Target, a ferritin-like domain-containing protein from Sulfitobacter: MLMNNFKEMYVAELQEARSLEAQLVKALPGMIDDVNEIDLKQVLEAHLTETQGHLERVEAILRRHEAASEEHKDHSMQRLVSEADKWAGMIEDRDQRDAGIIASAQRIEHYEMAVYGTLAAWAKQLGLGEDEKDLRAILTEEQAADHKLTVLAEKEINPLAT

Starting antibody Fv: VH: EVQLVESGGGLVQPGGSLRLSCAASGFTFNSNLMHWVRQAPGKGLEWVAYIYMRLGIAYYADSVKGRFTISADTSKNTAYLQMNSLRAEDTAVYYCARRPRRGRKSPVSIWALAYWGQGTLVTVSS VL: DIQMTQSPSSLSASVGDRVTITCRASQSDIINVAWYQQKPGKAPKLLIYSDSNLQSGVPSRFSGSRSGTDFTLTISSLQPEDFATYYCQQGSIIPSTFGQGTKVEIK

The predicted pose of the binder on its target:
């Protein structure tokens, strides 16, 4: 079905954002369970809780627009999650595997930053101030999660892997 | 040696409730994931739910969502499946299952279930 | 949900036969297929994980392979203890789903 206006594009991208968050909530427990170092495990566990909140907030935005939640599946997140599992399965050394898990997690975070950045800009253009505020809050949380992973990689995980 | 033992199965009327337990024993378990899989008499396997025990976060199949609740007591190495509003189609042998530790030699997918209990039969009949 | 369609649903074979069971995924981006053996009254036993990896303690006559959306379990020389029902399972997309099973019977 072709989309006929900018609002429909925005709603479709919101539906894909809900899809990617629902997928990530389901996938993070397995990724976290593969982690060896407790500091990394705890950072990702905290992010899982944030991700559950992101899913709820995106669903709330969709309800304000009377839009169905289960439209427009995100295939990019499906591949990112599958590649993360593949990487973890290819790395035998547990310290090196932790470094690989961070790499996969940061690819996911940067994909999410692109998605939420786009949604926030589109919400602004559409004059949807409440939506824009919510979406920028999510974007800030994703940026913070990415930064925490960078710090942990540089100070602890990568040195242990080398 | 790791062992999984299900208990709590039995006969219950439609609309009733039942709580299943899955106790783990043996070596220290490294994985925090526990799955429930069921098999109706003469039928195939159906995944029901899993729980990430460190946080108590769970995911359910659509067929049981809203009626079943999975939980865990990590101090006892035990997971639970609370089954409410039971229907005839819930009649099955219920297995708990876990993946092997993603270890130093051969990492295994989170969905590859190498450890299974003996199963406990739940019969929903009037 | 992803459907995993096994074929055949049953087969008859003799000891020593090569047996092939196929599982077809309803979606083209499925990976991480596992295979299980189940005997009457027993829990399933993991044979193959991640499409082609042999689980510890499983005889080398069992092998797994993939071609596109088709996943194959092969028993190179059937033994008396191999008469059982076999299930495939996809683990790429939540919820994880099993095939309907293939019963291998003595001819």
């Amino acid at each position: 079905m072709l989309m006929n206006n900018f609002k429909e594009m925005y709603v479709a991208e919101l539906q894909e954002a809900r899809s990617l968050e629902a997928q990530l909530v389901k996938a993070l427990p397995g990724m976290i369970d593969d982690v060896n170092e407790i500091d990394l495990k705890q950072v990702l566990e905290a992010h899982l809780t944030e991700t559950q909140g992101h899913l709820e907030r995106v669903e709330a935005i969709l309800r304000r627009h009377e839009a169905a939640s289960e439209e427009h599946k995100d295939h990019s997140m499906q591949r990112l999650v599958s590649e993360a599992d593949k990487w973890a399965g290819m790395i035998e050394d547990r310290d090196q595997r932790d470094a690989g898990i961070i790499a996969s997690a940061q690819r996911i975070e940067h994909y999410e930053m692109a998605v939420y950045g786009t949604l926030a800009a589109w919400a602004k253009q559409l004059g949807l101030g409440e939506d824009e505020k919510d979406l920028r809050a999510i974007l800030t949380e994703e940026q913070a999660a990415d930064h925490k992973l960078t710090v942990l990689a540089e100070k602890e995980i990568n040195p242990l892997a080398t | 040696e790791v062992q999984l033992v299900e208990s709590g199965g039995g006969l219950v009327q439609p609309g009733g409730s039942l709580r299943l337990s899955c106790a783990a024993s043996g070596f220290t378990f490294n994985s925090n994931l526990m799955h429930w899989v069921r098999q109706a008499p003469g039928k195939g396997l159906e995944w029901v739910a899993y729980i990430y025990m460190r946080l108590g976060i769970a995911y359910y199949a659509d067929s049981v969502k809203g009626r079943f609740t999975i939980s865990a007591d990590t101090s006892k190495n035990t997971a639970y499946l609370q089954m409410n509003s039971l229907r005839a189609e819930d009649t099955a042998v219920y297995y708990c299952a876990r993946r092997p530790r993603r270890g130093r030699k051969s990492p295994v997918s989170i969905w590859a279930l190498a450890y299974w209990g003996q199963g406990t039969l739940v019969t929903v009949s009037s | 949900d992803i459907q995993m369609t096994q074929s055949p649903s049953s087969l008859s074979a003799s000891v020593g036969d090569r047996v092939t069971i196929t599982c077809r995924a309803s979606q083209s981006d499925i990976i991480n297929v596992a295979w299980y053996q189940q005997k009457p009254g027993k829990a399933p036993k993991l044979l193959i994980y991640s499409d082609s990896n042999l689980q510890s303690g499983v005889p080398s006559r069992f092998s797994g392979s993939r071609s596109g959306t088709d996943f194959t379990l092969t028993i190179s020389s059937l033994q008396p203890e191999d008469f059982a029902t076999y299930y495939c399972q996809q683990g790429s997309i939540i919820p994880s789903t099993f095939g309907q099973g293939t019963k291998v019977e003595i001819k």

The site was mostly helical. VH covered target Lys26, Pro29 and the acidic Asp33, Asp34 and Glu45, while VL lay mainly along target Gln78 to Asp85. Binder residues are marked VH or VL, and numbering runs sequentially along each chain rather than by an antibody scheme. All structures and binding effects here were computed, and none was measured. Each step was made on, and compared with, the working design, meaning the best one so far.

The first step was VH Leu55→Arg in CDR-H2, where the leucine had rested against target Glu45. The variant was a poorer predicted binder and was dropped. Arginine formed a salt bridge with Glu45, but VH Tyr50 lost its contact with target Pro29. The new charge pair may not have repaid the disturbed packing and the cost of shedding water.

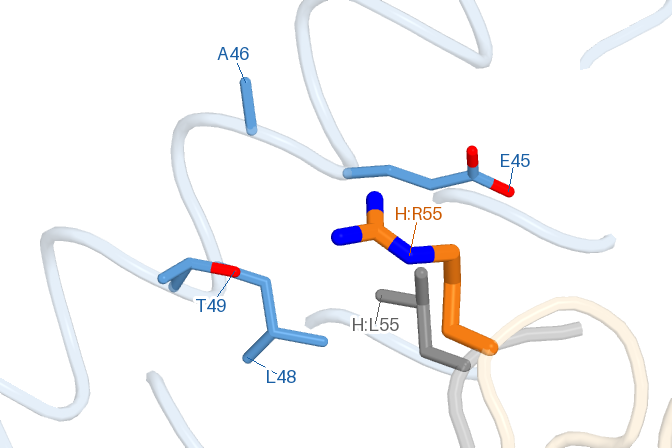
VH Leu55→Arg, with the old side chain in gray, the new one in orange and target residues, including Glu45 and Leu48, in blue. The close-ups each come from a single predicted structure, whose polar contacts are dashed; the discussion ignores those that don't recur across predictions.

VL Gln27→Phe changed a CDR-L1 residue that had only grazed target Lys73, His75 and Gln78. Predicted binding was about the same, so glutamine stayed. The ring merely brushed His75 and Gln78, probably burying too little surface to help, and VL Asn32 lost its hydrogen bond to target Asp85.

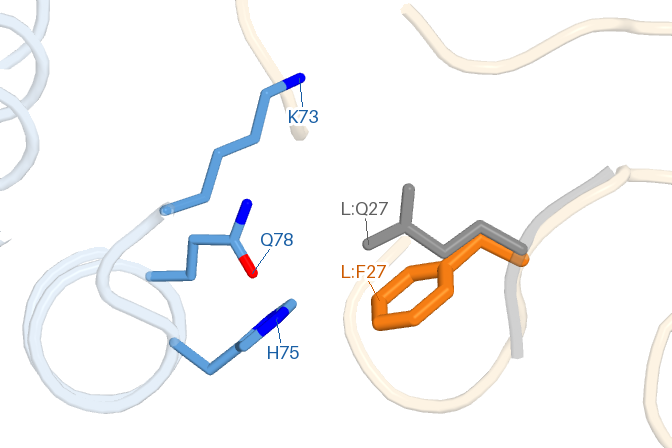
VL Gln27→Phe beside target Lys73, His75 and Gln78.

In CDR-H3, VH Arg104→Met removed a positive charge that had sat close to target Arg94. This gave neither a better nor a poorer predicted binder and was not kept. Methionine found no lasting contact. Elsewhere VH Arg102 reached target Ala88, and VL Ile30 replaced VL Ile93 against target Gln78. The neighboring like charges had apparently cost little.

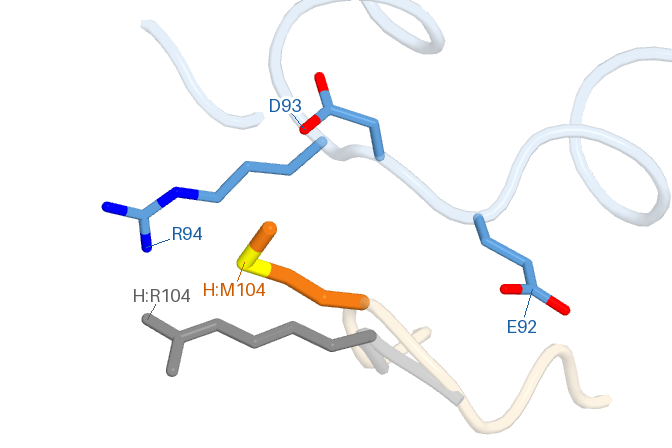
VH Arg104→Met near target Glu92, Asp93 and Arg94.

Next came VH Leu33→Asn + VH Arg101→Phe. The CDR-H1 leucine had leaned on target Asp33, while the CDR-H3 arginine had no regular target partner. The pair made a poorer predicted binder and was discarded. Asparagine hydrogen-bonded to Asp33, phenylalanine found no steady contact, and the pose shifted. New contacts appeared at target Glu92 and Gln78, but hydrogen bonds were lost from VH Tyr50 to the target Lys26 backbone and from VL Asn32 to target Asp85. Either change could have been responsible.

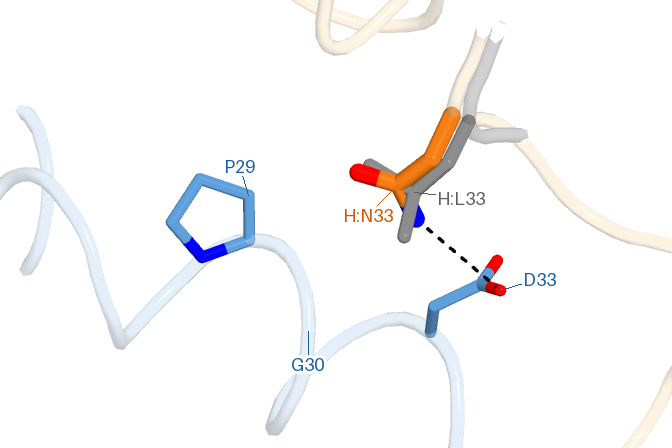
VH Leu33→Asn with target Pro29, Gly30 and Asp33.

VH Asn30→Leu + VH Pro107→Gly altered a CDR-H1 residue at the fringe of target Asp33 and a CDR-H3 proline lying against target Gly89. The result was a comparable predicted binder, and neither change was retained. Leucine made no persistent contact, glycine formed a backbone-to-backbone hydrogen bond with Gly89, and VH Tyr52 picked up target Ile32. Added loop flexibility may have offset those gains.

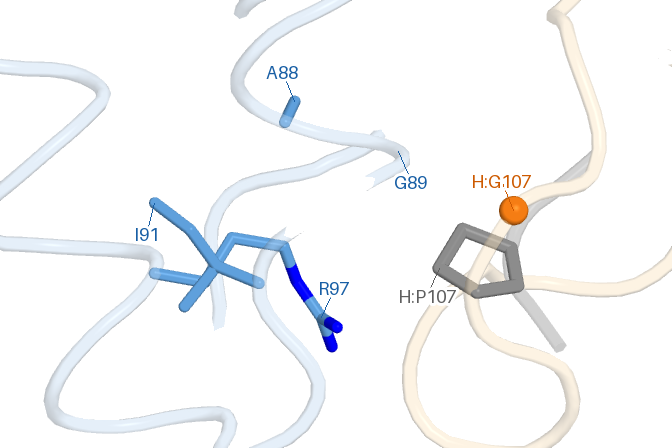
VH Pro107→Gly near target Ala88, Gly89 and Arg97.

VH Tyr50→Ser + VH Tyr52→Thr replaced two CDR-H2 rings that had both touched target Pro29. Tyr50 had also hydrogen-bonded to the target Lys26 backbone, while Tyr52 had lain against target Glu45 and hydrogen-bonded to it. This was a much poorer predicted binder, so both tyrosines stayed. The variant could not be placed reliably on the target. Serine and threonine have hydroxyls too, but presumably lacked the reach and broad surface of the rings.

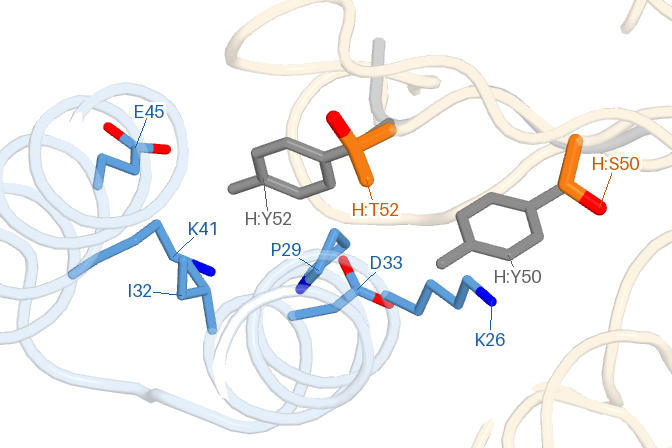
VH Tyr50→Ser + VH Tyr52→Thr laid onto the earlier design's pose, with target Lys26, Pro29 and Glu45.

VH Pro107→Ile returned to the proline against target Gly89. Predicted binding hardly moved, and the working design stood. Isoleucine only skimmed Gly89, and VL Ile93 came away from target Gln78. With glycine also tolerated, this position seemed undemanding.

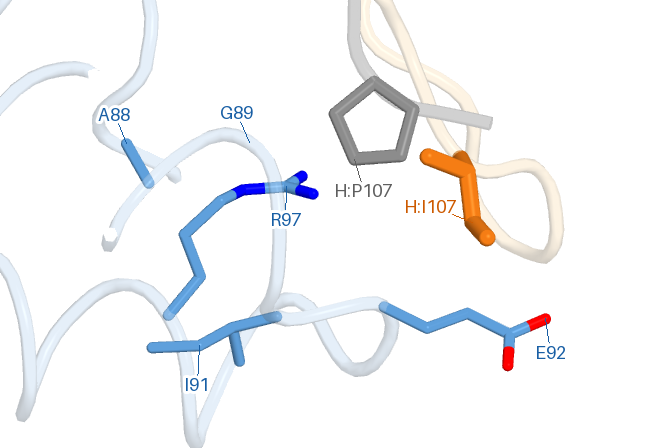
VH Pro107→Ile with target Gly89, Glu92 and Arg97.

VH Asn32→Ser shortened a CDR-H1 residue that had hydrogen-bonded to target Asp33 through both backbone and side chain. The variant was a better predicted binder and became the working design. Serine kept only the backbone bond, but VH Tyr52 gained contact with target Ile32, and VL Ile30 with target Gln78 and Arg79. A smaller side chain may have let both chains settle more snugly, outweighing the lost bond.

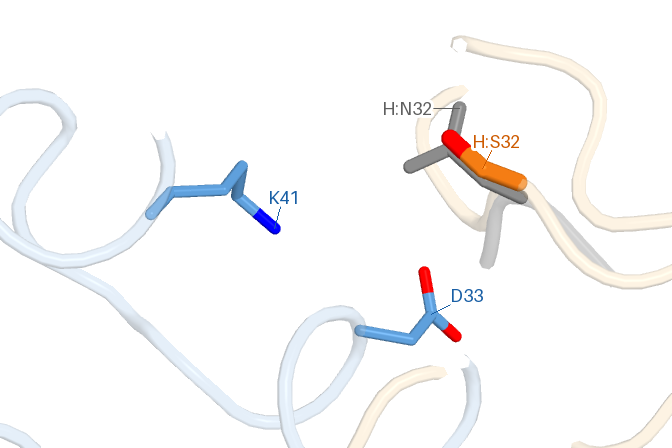
VH Asn32→Ser beside target Asp33 and Lys41.

The following step combined VH Arg54→Met + VL Ile31→Thr. The CDR-H2 arginine had lain along target Lys41 and formed a salt bridge with target Glu45, whereas the CDR-L1 isoleucine by now only grazed target Ser82. A much poorer predicted binder resulted and was set aside. Methionine scarcely reached Glu45, and threonine remained marginal at Ser82. VL Ile30 lost its recent contacts, and VH Tyr59 moved its hydrogen bond from target Lys26 to the Val25 backbone. The missing salt bridge was the likeliest cause, though that change was not tested alone.

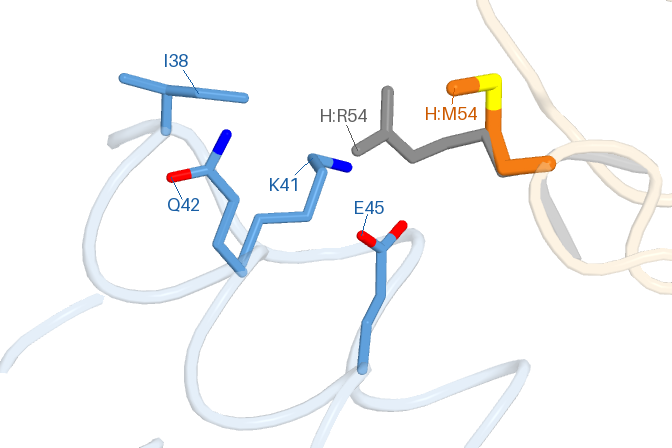
VH Arg54→Met with target Lys41, Gln42 and Glu45.

VH Arg99→Gly + VL Ile94→Val changed a CDR-H3 arginine that had formed salt bridges with target Asp33 and Asp34, and a CDR-L3 isoleucine resting on target Lys26. The variant was a far poorer predicted binder and went no further. Valine preserved the Lys26 contact, glycine held nothing on the target, and VH Tyr59 again switched its hydrogen bond to target Val25. Leaving the acidic pair without this arginine probably mattered most.

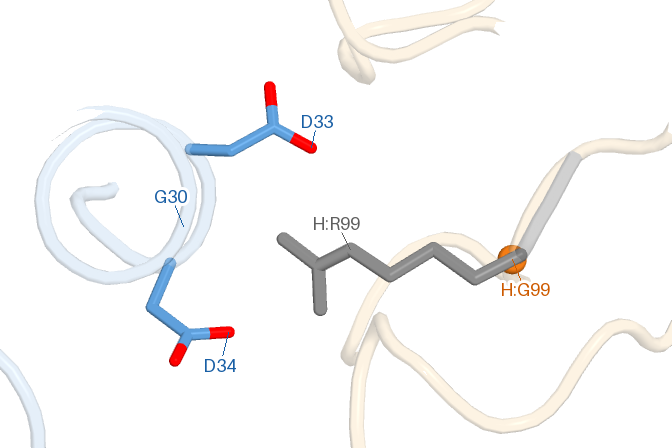
VH Arg99→Gly near target Gly30, Asp33 and Asp34.

VH Arg54→Asp + VH Arg102→Lys involved the partner of target Lys41 and Glu45, plus a CDR-H3 arginine. The latter had paired with target Asp34 and Asp85 and touched target Ala88 and Arg97. This too was a much poorer predicted binder, and both arginines were retained. No dependable binding arrangement emerged. Aspartate would be expected to repel Glu45, and lysine may not span two acids as arginine can, but the effects could not be separated.

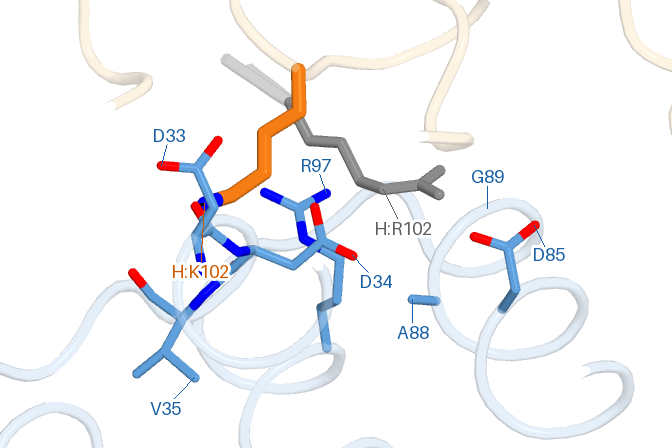
VH Arg102→Lys among target Asp34, Asp85, Ala88 and Arg97.

VH Leu55→Ser put a small polar residue where leucine had met target Glu45. That single change gave a far poorer predicted binder and was rejected. The modelled complex was too uncertain for its contacts to be read. Since arginine had also fared worse, the position appeared to need nonpolar bulk, which can cover the carbon stem of a glutamate.

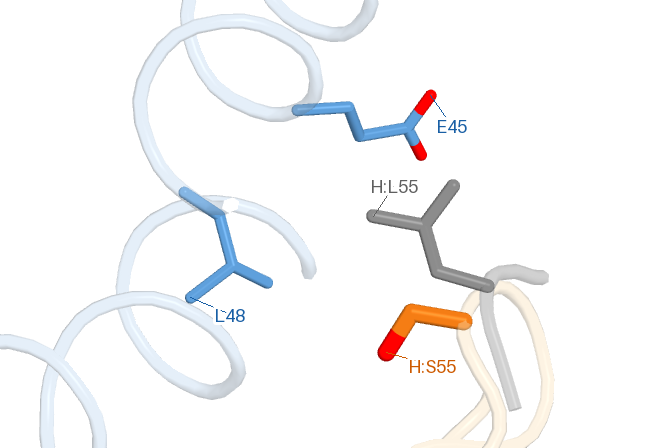
VH Leu55→Ser beside target Glu45 and Leu48.

VH Tyr50→His + VH Leu55→Ile revisited the tyrosine at target Lys26 and Pro29 and the leucine at target Glu45. As a predicted binder, the variant was about level with the working design, which was kept. Histidine had no stable target contact, while isoleucine touched both Glu45 and target Leu48. VH Leu33 left Pro29, and VH Arg102 gained a hydrogen bond to the target Ala88 backbone. This fit a nonpolar preference at VH position 55. It also hinted that VH Tyr52 had been the greater loss when both rings were removed, unless isoleucine was compensating here.

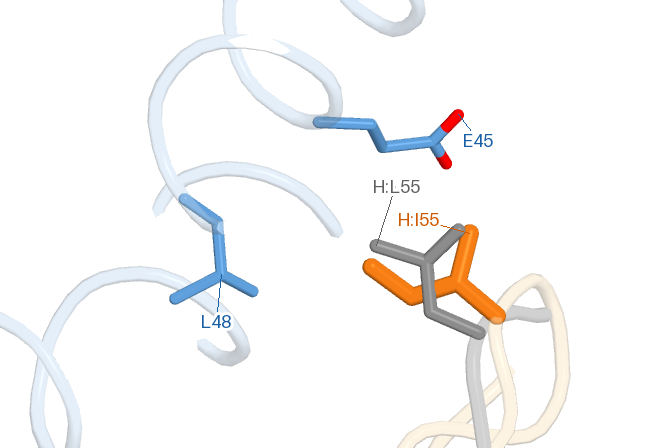
VH Leu55→Ile with target Glu45 and Leu48.

VH Arg99→Glu reversed the charge that had paired with target Asp33 and Asp34. The outcome was a much poorer predicted binder, so arginine remained. The variant had no trustworthy placement, plausibly because an acid now faced two others. This supported the reading that losing the same arginine had hurt the glycine variant.

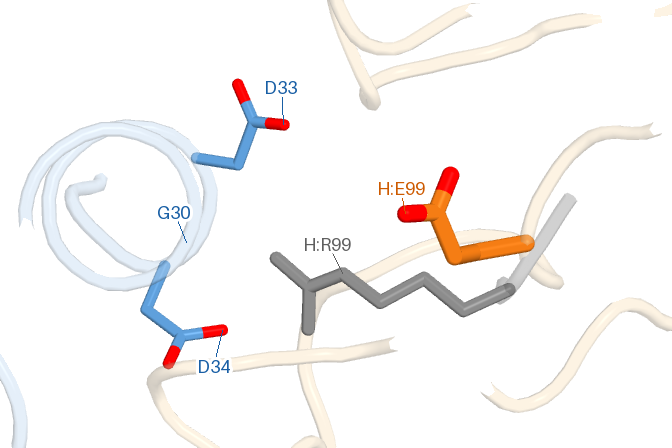
VH Arg99→Glu near target Gly30, Asp33 and Asp34.

VL Ser92→Asn + VL Ile93→Phe enlarged two neighbors in CDR-L3. Serine had only just reached target Val81 and Asp85, and isoleucine had lightly brushed target Gln78. Together they produced a better predicted binder and entered the working design. Asparagine hydrogen-bonded to Asp85, and phenylalanine lay against Gln78 and Val81. VL Gln27 gained a hydrogen bond to Gln78, VH Tyr59 shifted its own from target Lys26 to the Val25 backbone, and VH Ile110 left target Gly30. The larger side chains probably closed a gap along this helix, though neither could be credited alone.

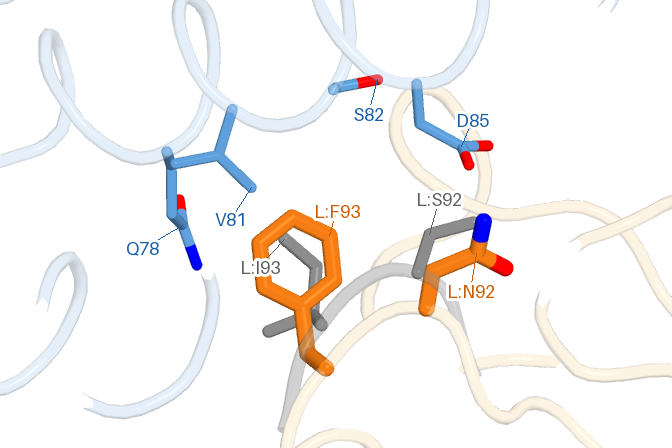
VL Ser92→Asn + VL Ile93→Phe with target Gln78, Val81 and Asp85.

The best design overall carried VH Asn32→Ser + VL Ser92→Asn + VL Ile93→Phe. It was a much better predicted binder than the start, with a confidently modelled interface.

Final design: VH: EVQLVESGGGLVQPGGSLRLSCAASGFTFNSSLMHWVRQAPGKGLEWVAYIYMRLGIAYYADSVKGRFTISADTSKNTAYLQMNSLRAEDTAVYYCARRPRRGRKSPVSIWALAYWGQGTLVTVSS VL: DIQMTQSPSSLSASVGDRVTITCRASQSDIINVAWYQQKPGKAPKLLIYSDSNLQSGVPSRFSGSRSGTDFTLTISSLQPEDFATYYCQQGNFIPSTFGQGTKVEIK

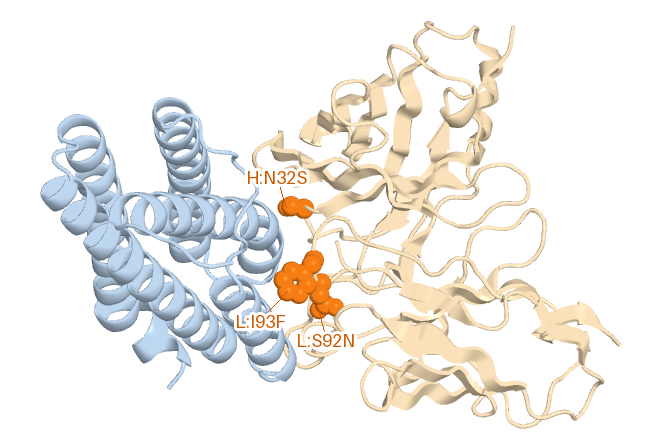
The whole final complex, with the target in pale blue, the binder in pale orange and side chains that differ from the start as orange spheres.

Against this target, the predictions favored arginines facing the acidic patches: VH Arg99 at target Asp33 and Asp34 and, on the weaker evidence of paired changes, VH Arg54 at target Glu45 and possibly VH Arg102 at Asp34. They also favored aromatic bulk over target Pro29, probably VH Tyr52 above all, and leucine or isoleucine at VH 55. The gains came from a small serine at VH 32 and from a hydrogen-bonding amide with an aromatic ring at VL 92 and 93. VH 30, 104 and 107 and VL 27 tolerated the changes tried, although VH Arg104 ended up paired with target Asp93 and Asp95, and VL Gln27 with target Gln78. The predictions argued against removing or reversing the charges at VH 99 and 54, shrinking both VH Tyr50 and Tyr52, or making VH 55 polar, even when that added a salt bridge.